Side chain by side chain: a minibinder against a UBC core domain

The starting design was a 64-residue helical minibinder that laid its second and third helices against a UBC core domain-containing protein from Percomorphaceae. All structures and outcomes described here came from computation, and none was measured in an experiment.

Target sequence, possibly one domain of the full protein: AAENDKRVLQELKMLHCNPHPFFRVFPSESDLKFWRILMQGPPDTPYKRGVFELYSQFGPDYPAKPPVVRFVTRVYHCNVNSVGRICHNIFDRNYNAHITMREILEAVYGLLIIPEPDDPLDSILAEEFLTSRETYEREAERHTEETAGKSLDDIEKVNE

Starting binder: NKERERIIKRQKKQIEELKKKLGDSDDVKFLKWFLDLPSRNPEGFDKQAKNFELLKEMIVEENQ

Predicted structure:
């Protein structure tokens, strides 16, 4: 309803007026309830050379229920599955209606910095992270180079 | 096409009226940015115009 629409617009305004250095949001021209998100891989991680695309879909029960946030760009990560679903407590146990989109996207960014192998979506990658960290990180870096590869600065120049 | 141009002209006038009251605040800058978002079809334009009016109402209420 109008309150759902107002909250989505408030979230967009907050991110526009105080932009995050490592991600940008782009609302759909036809649907402000669908956002394309570009996120720079964090420095000092295997993802550092990648820009990852995600989407956010705001359902009719938002903000009482969280938005659906998923990776579009495939990512090698124990908390993300093959269809881009993300496992993080901010989407369930720790979610409440006061949680901002900035906080949600910072939580996702934080997973790229510090994976949570004890609560995985990919148990094979979680075991690899725990027992063969060097292998996990090398493969994540290789995967990033193959799938993600662009800089956020170049995308900002085009979109501005 | 002429209908869209007329609506956009009205919206720009509304932004200038708010700018006189609020200065070139973050709210006014966001409205300008929001109006410049591209809209390539009539359905998308109508939705964006509705959201513009809602955003304007929110800003007015916040600054009463």
């Amino acid at each position: 309803a109008a309150e759902n629409d107002k909250r989505v617009l408030q979230e967009l305004k907050m991110l526009h007026c105080n932009p995050h250095p490592f991600f940008r949001v782009f609302p759909s021209e036809s649907d402000l309830k669908f956002w394309r998100i570009l996120m720079q891989g964090p420095p000092d991680t295997p993802y550092k050379r990648g820009v990852f695309e995600l989407y956010s879909q705001f359902g009719p029960d938002y903000p009482a229920k969280p938005p659906v946030v998923r990776f579009v760009t495939r990512v090698y990560h124990c908390n993300v599955n093959s269809v881009g679903r993300i496992c993080h407590n901010i989407f369930d146990r720790n979610y409440n209606a006061h949680i901002t989109m900035r906080e949600i996207l910072e939580a996702v960014y934080g997973l790229l910095i510090i994976p949570e192998p004890d609560d995985p979506l990919d148990s094979i990658l979680a075991e690899e992270f725990l027992t063969s960290r060097e292998t996990y990180e090398r493969e994540a870096e290789r995967h990033t180079e193959e799938t993600a590869g662009k800089s956020l600065d170049d995308i900002e120049k085009v979109n501005e | 096409n002429k209908e869209r141009e007329r609506i956009i002209k009205r919206q720009k006038k509304q932004i200038e009226e708010l700018k006189k009251k609020l200065g070139d605040s973050d709210d006014v800058k966001f409205l300008k940015w929001f109006l410049d978002l591209p809209s390539r079809n009539p359905e998308g334009f109508d939705k964006q115009a509705k959201n513009f009016e809602l955003l304007k109402e929110m800003i007015v209420e916040e600054n009463q």

The site consisted of a target helix and the strand and loop beside it. From the binder's second helix, F30, W33 and F34 covered the target's L9, L12, K13, H16, P27 and L32. From the third, N51, L54 and M58 met the target's D5, K6, L9, Q10 and L32. Salt bridges ringed this patch, joining binder D27 and E62 to target K13, binder E61 to target K6, and binder R40 to target E29.

A script chose the substitutions, all in the binder, and made each mutant from the template, meaning the best design so far.

The first mutant was S25N/R40K/K56F. R40 had formed the salt bridge with target E29, while S25 and K56 had no lasting contact with the target. Predicted binding was improved, and this became the template. K40 still lay against E29 but without the bridge, and N25 and F56 stayed clear of the target. The contacts did not explain the gain, though they suggested that the bridge was dispensable.

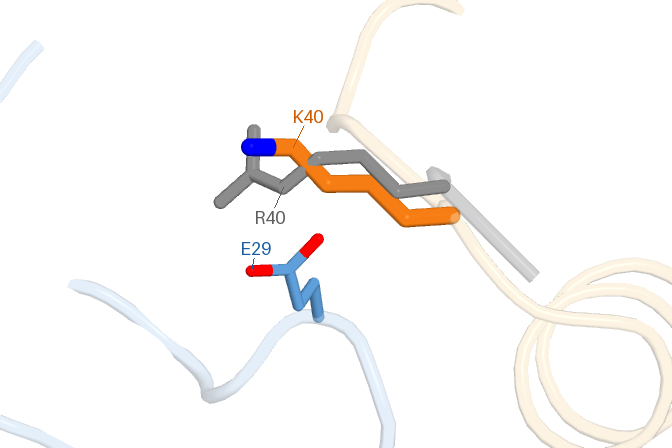
R40K beside target E29, with the old side chain in gray, the new one in orange and target residues in blue. Throughout, dashed lines are the polar contacts of just the one model drawn; the text goes by what most predictions agree on, which may be fewer bonds.

P42G/N51L changed two positions in the third helix. P42 had been away from the target, and N51 had rested on target L32. The pair was predicted to boost binding and was carried forward. L51 reached target D5 as well as L32, although binder F34 lost a contact with target L12. Leucine plausibly suited a nonpolar neighbor better than an amide did, but the glycine may also have contributed by freeing the backbone.

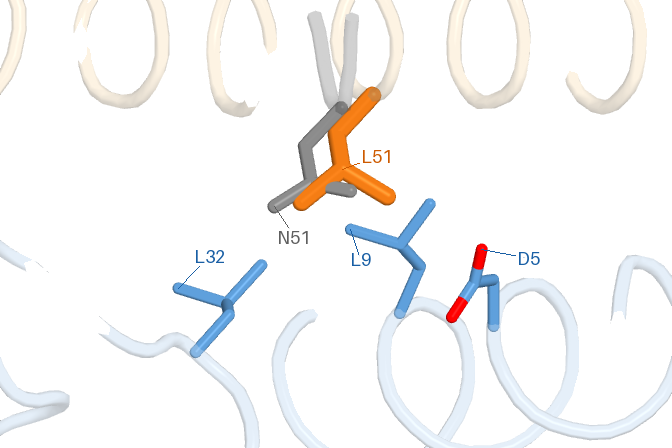
N51L with target D5, L9 and L32.

Next came D26E/K50E, where D26 had touched target C17 and K50 had made no regular contact. Predicted binding was reduced. E26 kept the C17 contact and E50 remained off the interface. Binder K47 even gained a salt bridge to target D5, and L51 reached target L9, so the contacts offered no clear cause for the decline.

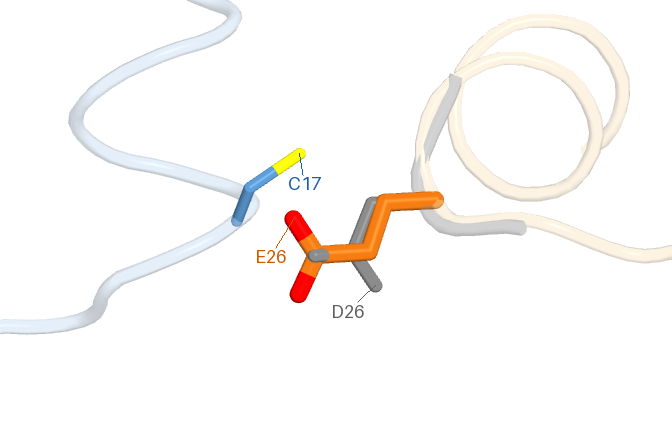
D26E beside target C17.

In F34N/E61D, the phenylalanine had sat on target L9 and L32, whereas E61 no longer held a steady contact in the template. Predicted binding was sharply reduced, and the binder could not be placed reliably. A small polar amide would cover two leucines poorly, making F34N the likelier cause, though aspartate could also have weakened the third helix.

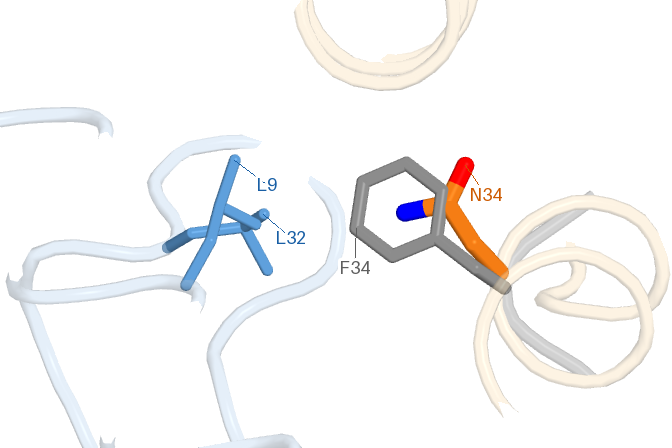
F34N with target L9 and L32.

F34R/E62L replaced the same ring along with E62, a salt-bridge partner of target K13. This was predicted to diminish binding greatly, again leaving the placement uncertain. Burying a charge between leucines is generally costly, and leucine at 62 could not pair with a lysine. Either change might have been responsible.

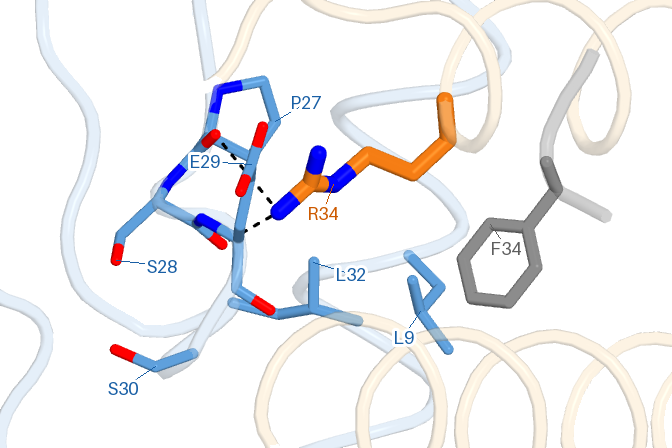
F34R with target L9, L32 and the stretch from P27 to S30.

The mutant P38K/K47R/L55M altered a proline that grazed target E29, a lysine without a steady partner, and a leucine resting on target L9. Predicted binding fell steeply. K38 made no lasting contact, M55 stayed on L9, and L51 also reached that leucine. R47 formed a salt bridge with target D5 but came close to the positive charge of target K33. That repulsion, or the more flexible side chain at 55, may have outweighed the new bridge.

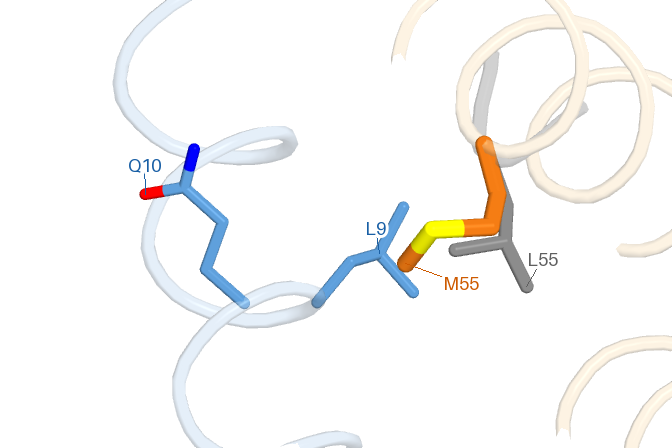
L55M with target L9 and Q10.

In F30L/Q48S, F30 had spanned target L12, K13 and H16, and Q48 had only brushed target E29. The result was a large reduction in predicted binding, with no dependable binding geometry. Leucine is hydrophobic but probably lacked the breadth to cover three residues as the ring had. A share of the loss could still have belonged to Q48S.

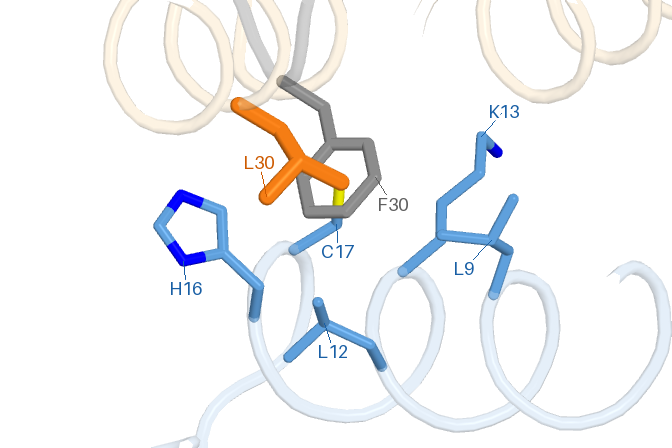
F30L with target L9, L12, K13, H16 and C17.

L37F/P38M changed neighbors in the second helix. L37 had made no consistent contact, and P38 had lain just within reach of target E29. Predicted binding was improved, giving a new template. F37 settled against target P27, E29 and L32, and binder N41 gained contact with E29, while M38 did not engage the target. The larger ring seemed to extend the interface onto the strand and loop, although removing a proline may also have steadied the helix.

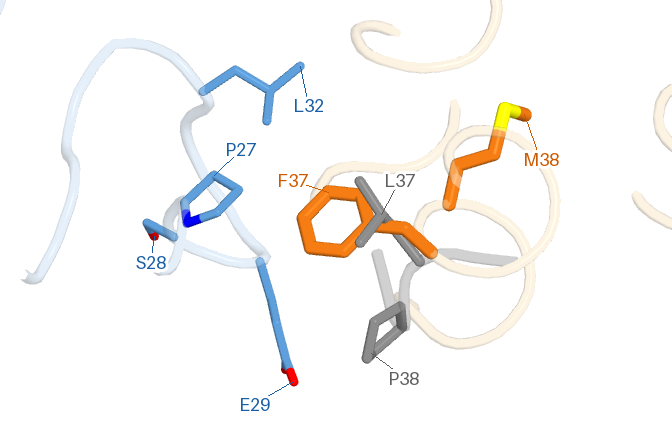
L37F/P38M with target P27, S28, E29 and L32.

W33F/N41A followed. W33 had covered target L12 and H16, and N41 had lain against target E29, hydrogen bonding to its backbone. Predicted binding was essentially unchanged, so the template stayed. F33 kept only H16, A41 hardly reached E29, and F37 picked up target S28. Both substitutions could have been harmless, or their effects could have cancelled.

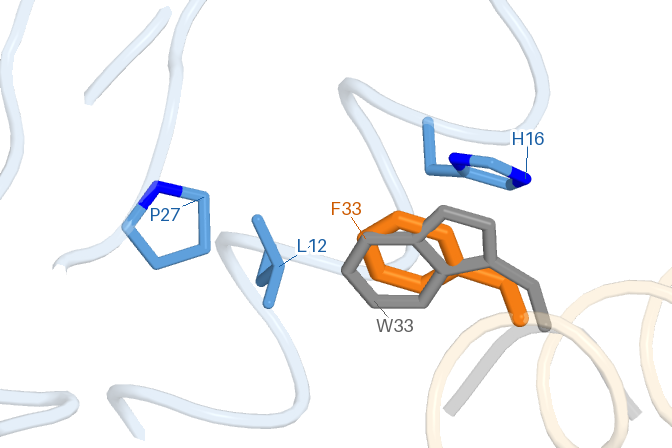
W33F with target L12, H16 and P27.

N25T altered a loop residue that had no regular contact with the target. It left predicted binding about the same and was not kept. T25 was equally detached, consistent with a position that had little say in the interface.

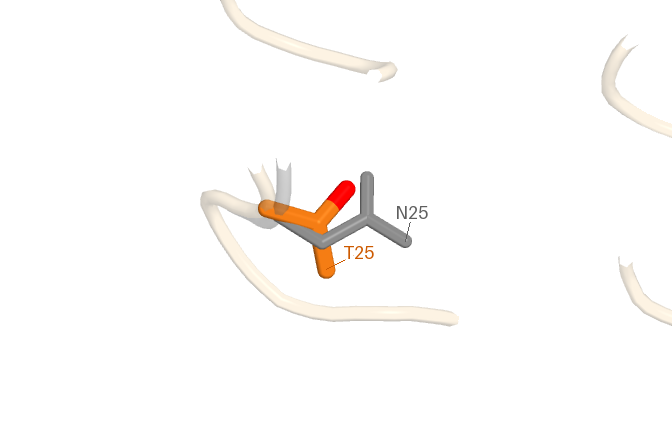
N25T, with no target residue near enough to be drawn.

G44L/L55F enlarged two residues. G44 had skimmed target E29 and S30, and L55 had rested on target L9. Predicted binding was greatly reduced. L44 touched S30, and F55 spread over target L9, Q10 and K13. However, binder L54 lost target D5 and L9, and M58 also lost L9. The added bulk may have propped the third helix away from its seat.

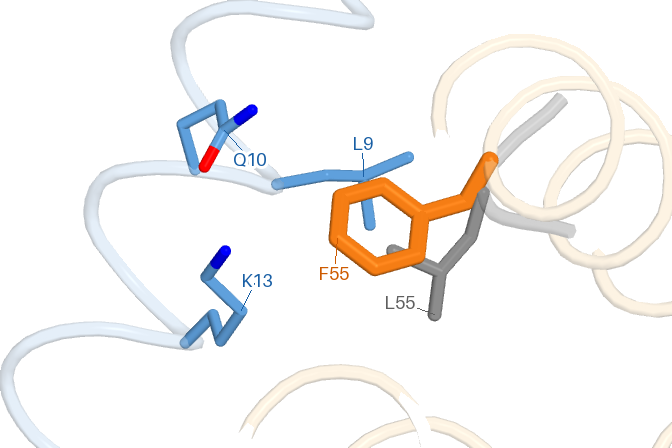
L55F with target L9, Q10 and K13.

F30Y added just a hydroxyl to the ring that covered target L12, K13 and H16. This single substitution was predicted to diminish binding. Y30 retained those contacts and hydrogen bonded to the target backbone at L9 and K13, but binder L55 lost its hold on L9. The new bonds apparently did not repay the cost of fitting a polar group into a snug spot.

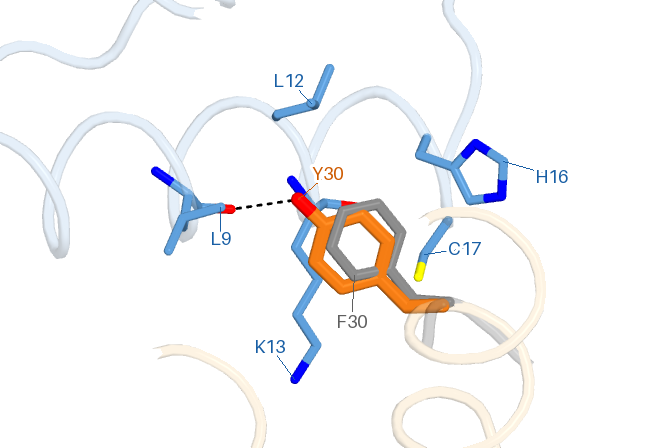
F30Y with target L9, L12, K13, H16 and C17.

W33S/G44D replaced the tryptophan on target L12 and H16 and the glycine near target E29 and S30. Predicted binding dropped a long way, and the binder took up a different pose. S33 hydrogen bonded to H16, while D44 ended up against target E160, a like charge. Losing the large ring and putting an acid near the acidic loop could each have destabilized the original arrangement.

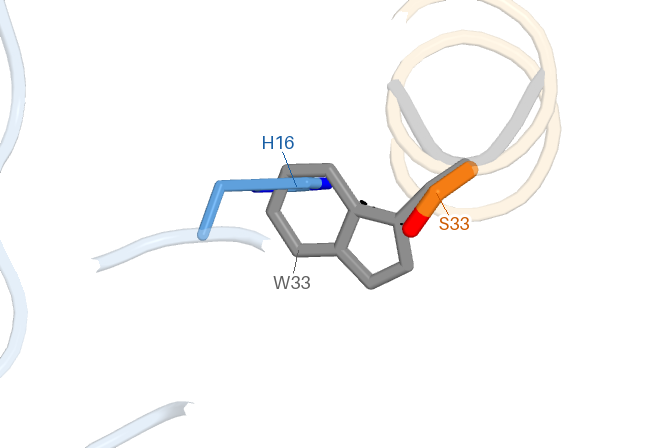
W33S beside target H16, with the old binder laid onto the new pose.

In F34L/M58F, F34 had contacted target L9 and L32, and M58 had stretched across target K6, L9 and Q10. The pair was predicted to diminish binding severely. L34 only grazed L32, and F58 touched K6 alone. Binder L54 and L55 both lost target L9, and L54 lost D5 too. Leucine was probably too small at 34, or the ring too rigid at 58, to preserve the packing around L9.

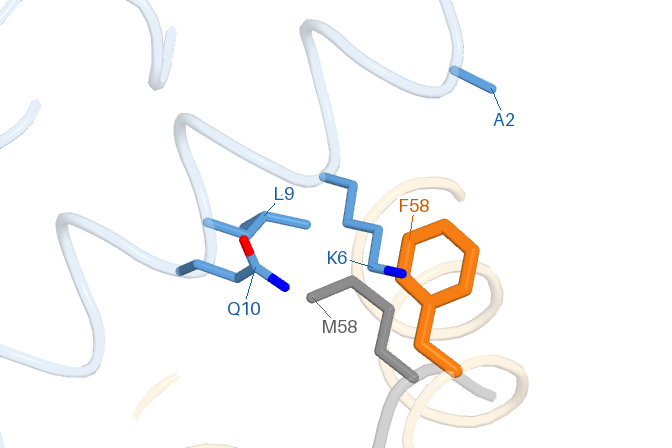
M58F with target A2, K6, L9 and Q10.

K40R restored the original arginine, replacing a lysine that by then had no steady target contact. Predicted binding was effectively unchanged, and the lysine was retained. R40 came only marginally into contact with target E29 and did not rebuild the salt bridge, suggesting that the choice between these bases mattered little.

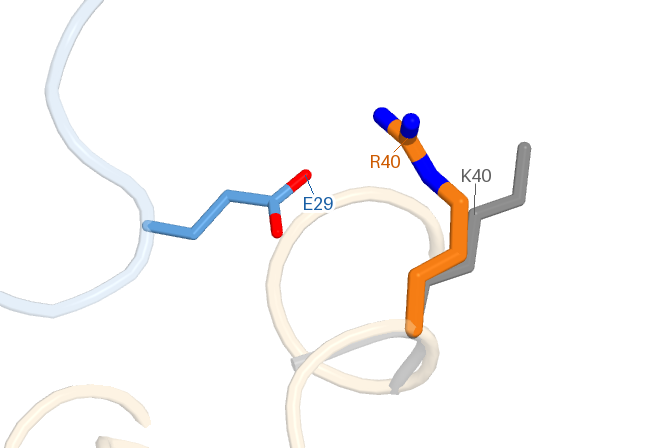
K40R beside target E29.

N41A was then made alone, removing the side chain that had hydrogen bonded to the backbone of target E29. Predicted binding was improved, and the substitution was kept. A41 made only faint contact with E29, while F37 gained target S28. The smaller residue may have let that ring settle closer to the loop. Since W33F/N41A had been neutral on the same template, W33F had probably offset this benefit by giving up target L12.

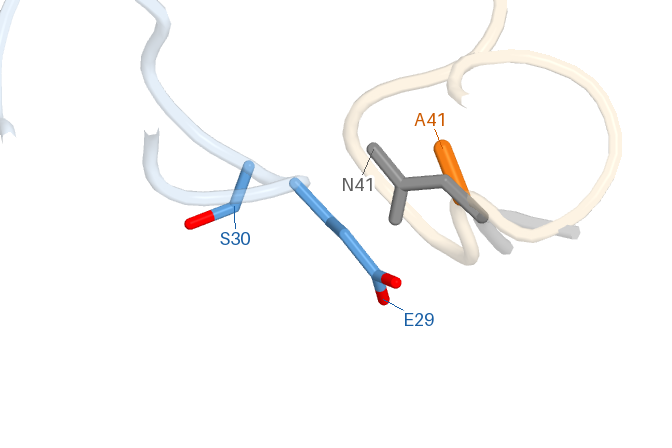
N41A with target E29 and S30.

That mutant was the best overall, carrying S25N/L37F/P38M/R40K/N41A/P42G/N51L/K56F. Its predicted binding was far better than the starting design's, and its interface was modelled with confidence.

Final binder: NKERERIIKRQKKQIEELKKKLGDNDDVKFLKWFLDFMSKAGEGFDKQAKLFELLFEMIVEENQ

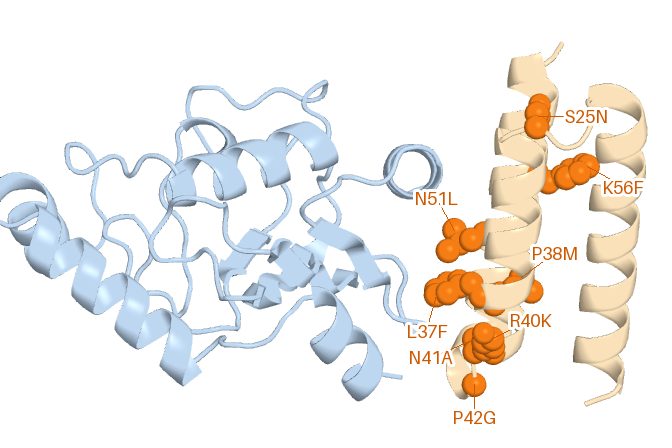
The final complex, with the target in pale blue, the binder in pale orange and side chains that differ from the start as orange spheres.

The predictions favored a row of aromatic rings on the binder's second helix: F30 on target L12, K13 and H16, W33 on L12 and H16, F34 on L9 and L32, and F37 along P27, S28, E29 and L32. On the third helix they favored aliphatic side chains, with L51, L54, L55 and M58 fitted around target D5, K6, L9, Q10 and L32. At the rim, the best design kept salt bridges from binder D27 and E62 to target K13, a contact from D26 to target C17, and a hydrogen bond from Q48 to the backbone of target E29. Alanine was preferred to asparagine at binder position 41.

The predictions argued against a hydroxyl on the binder's ring at 30. With less certainty, because these changes came in combinations, they also disfavored smaller or polar residues at 30, 33 and 34, rings at 55 and 58, and bulk or negative charge at 44. An extra hydrogen bond or salt bridge was no guarantee of better predicted binding, and close nonpolar packing around target L9, L12 and L32 appeared to matter more.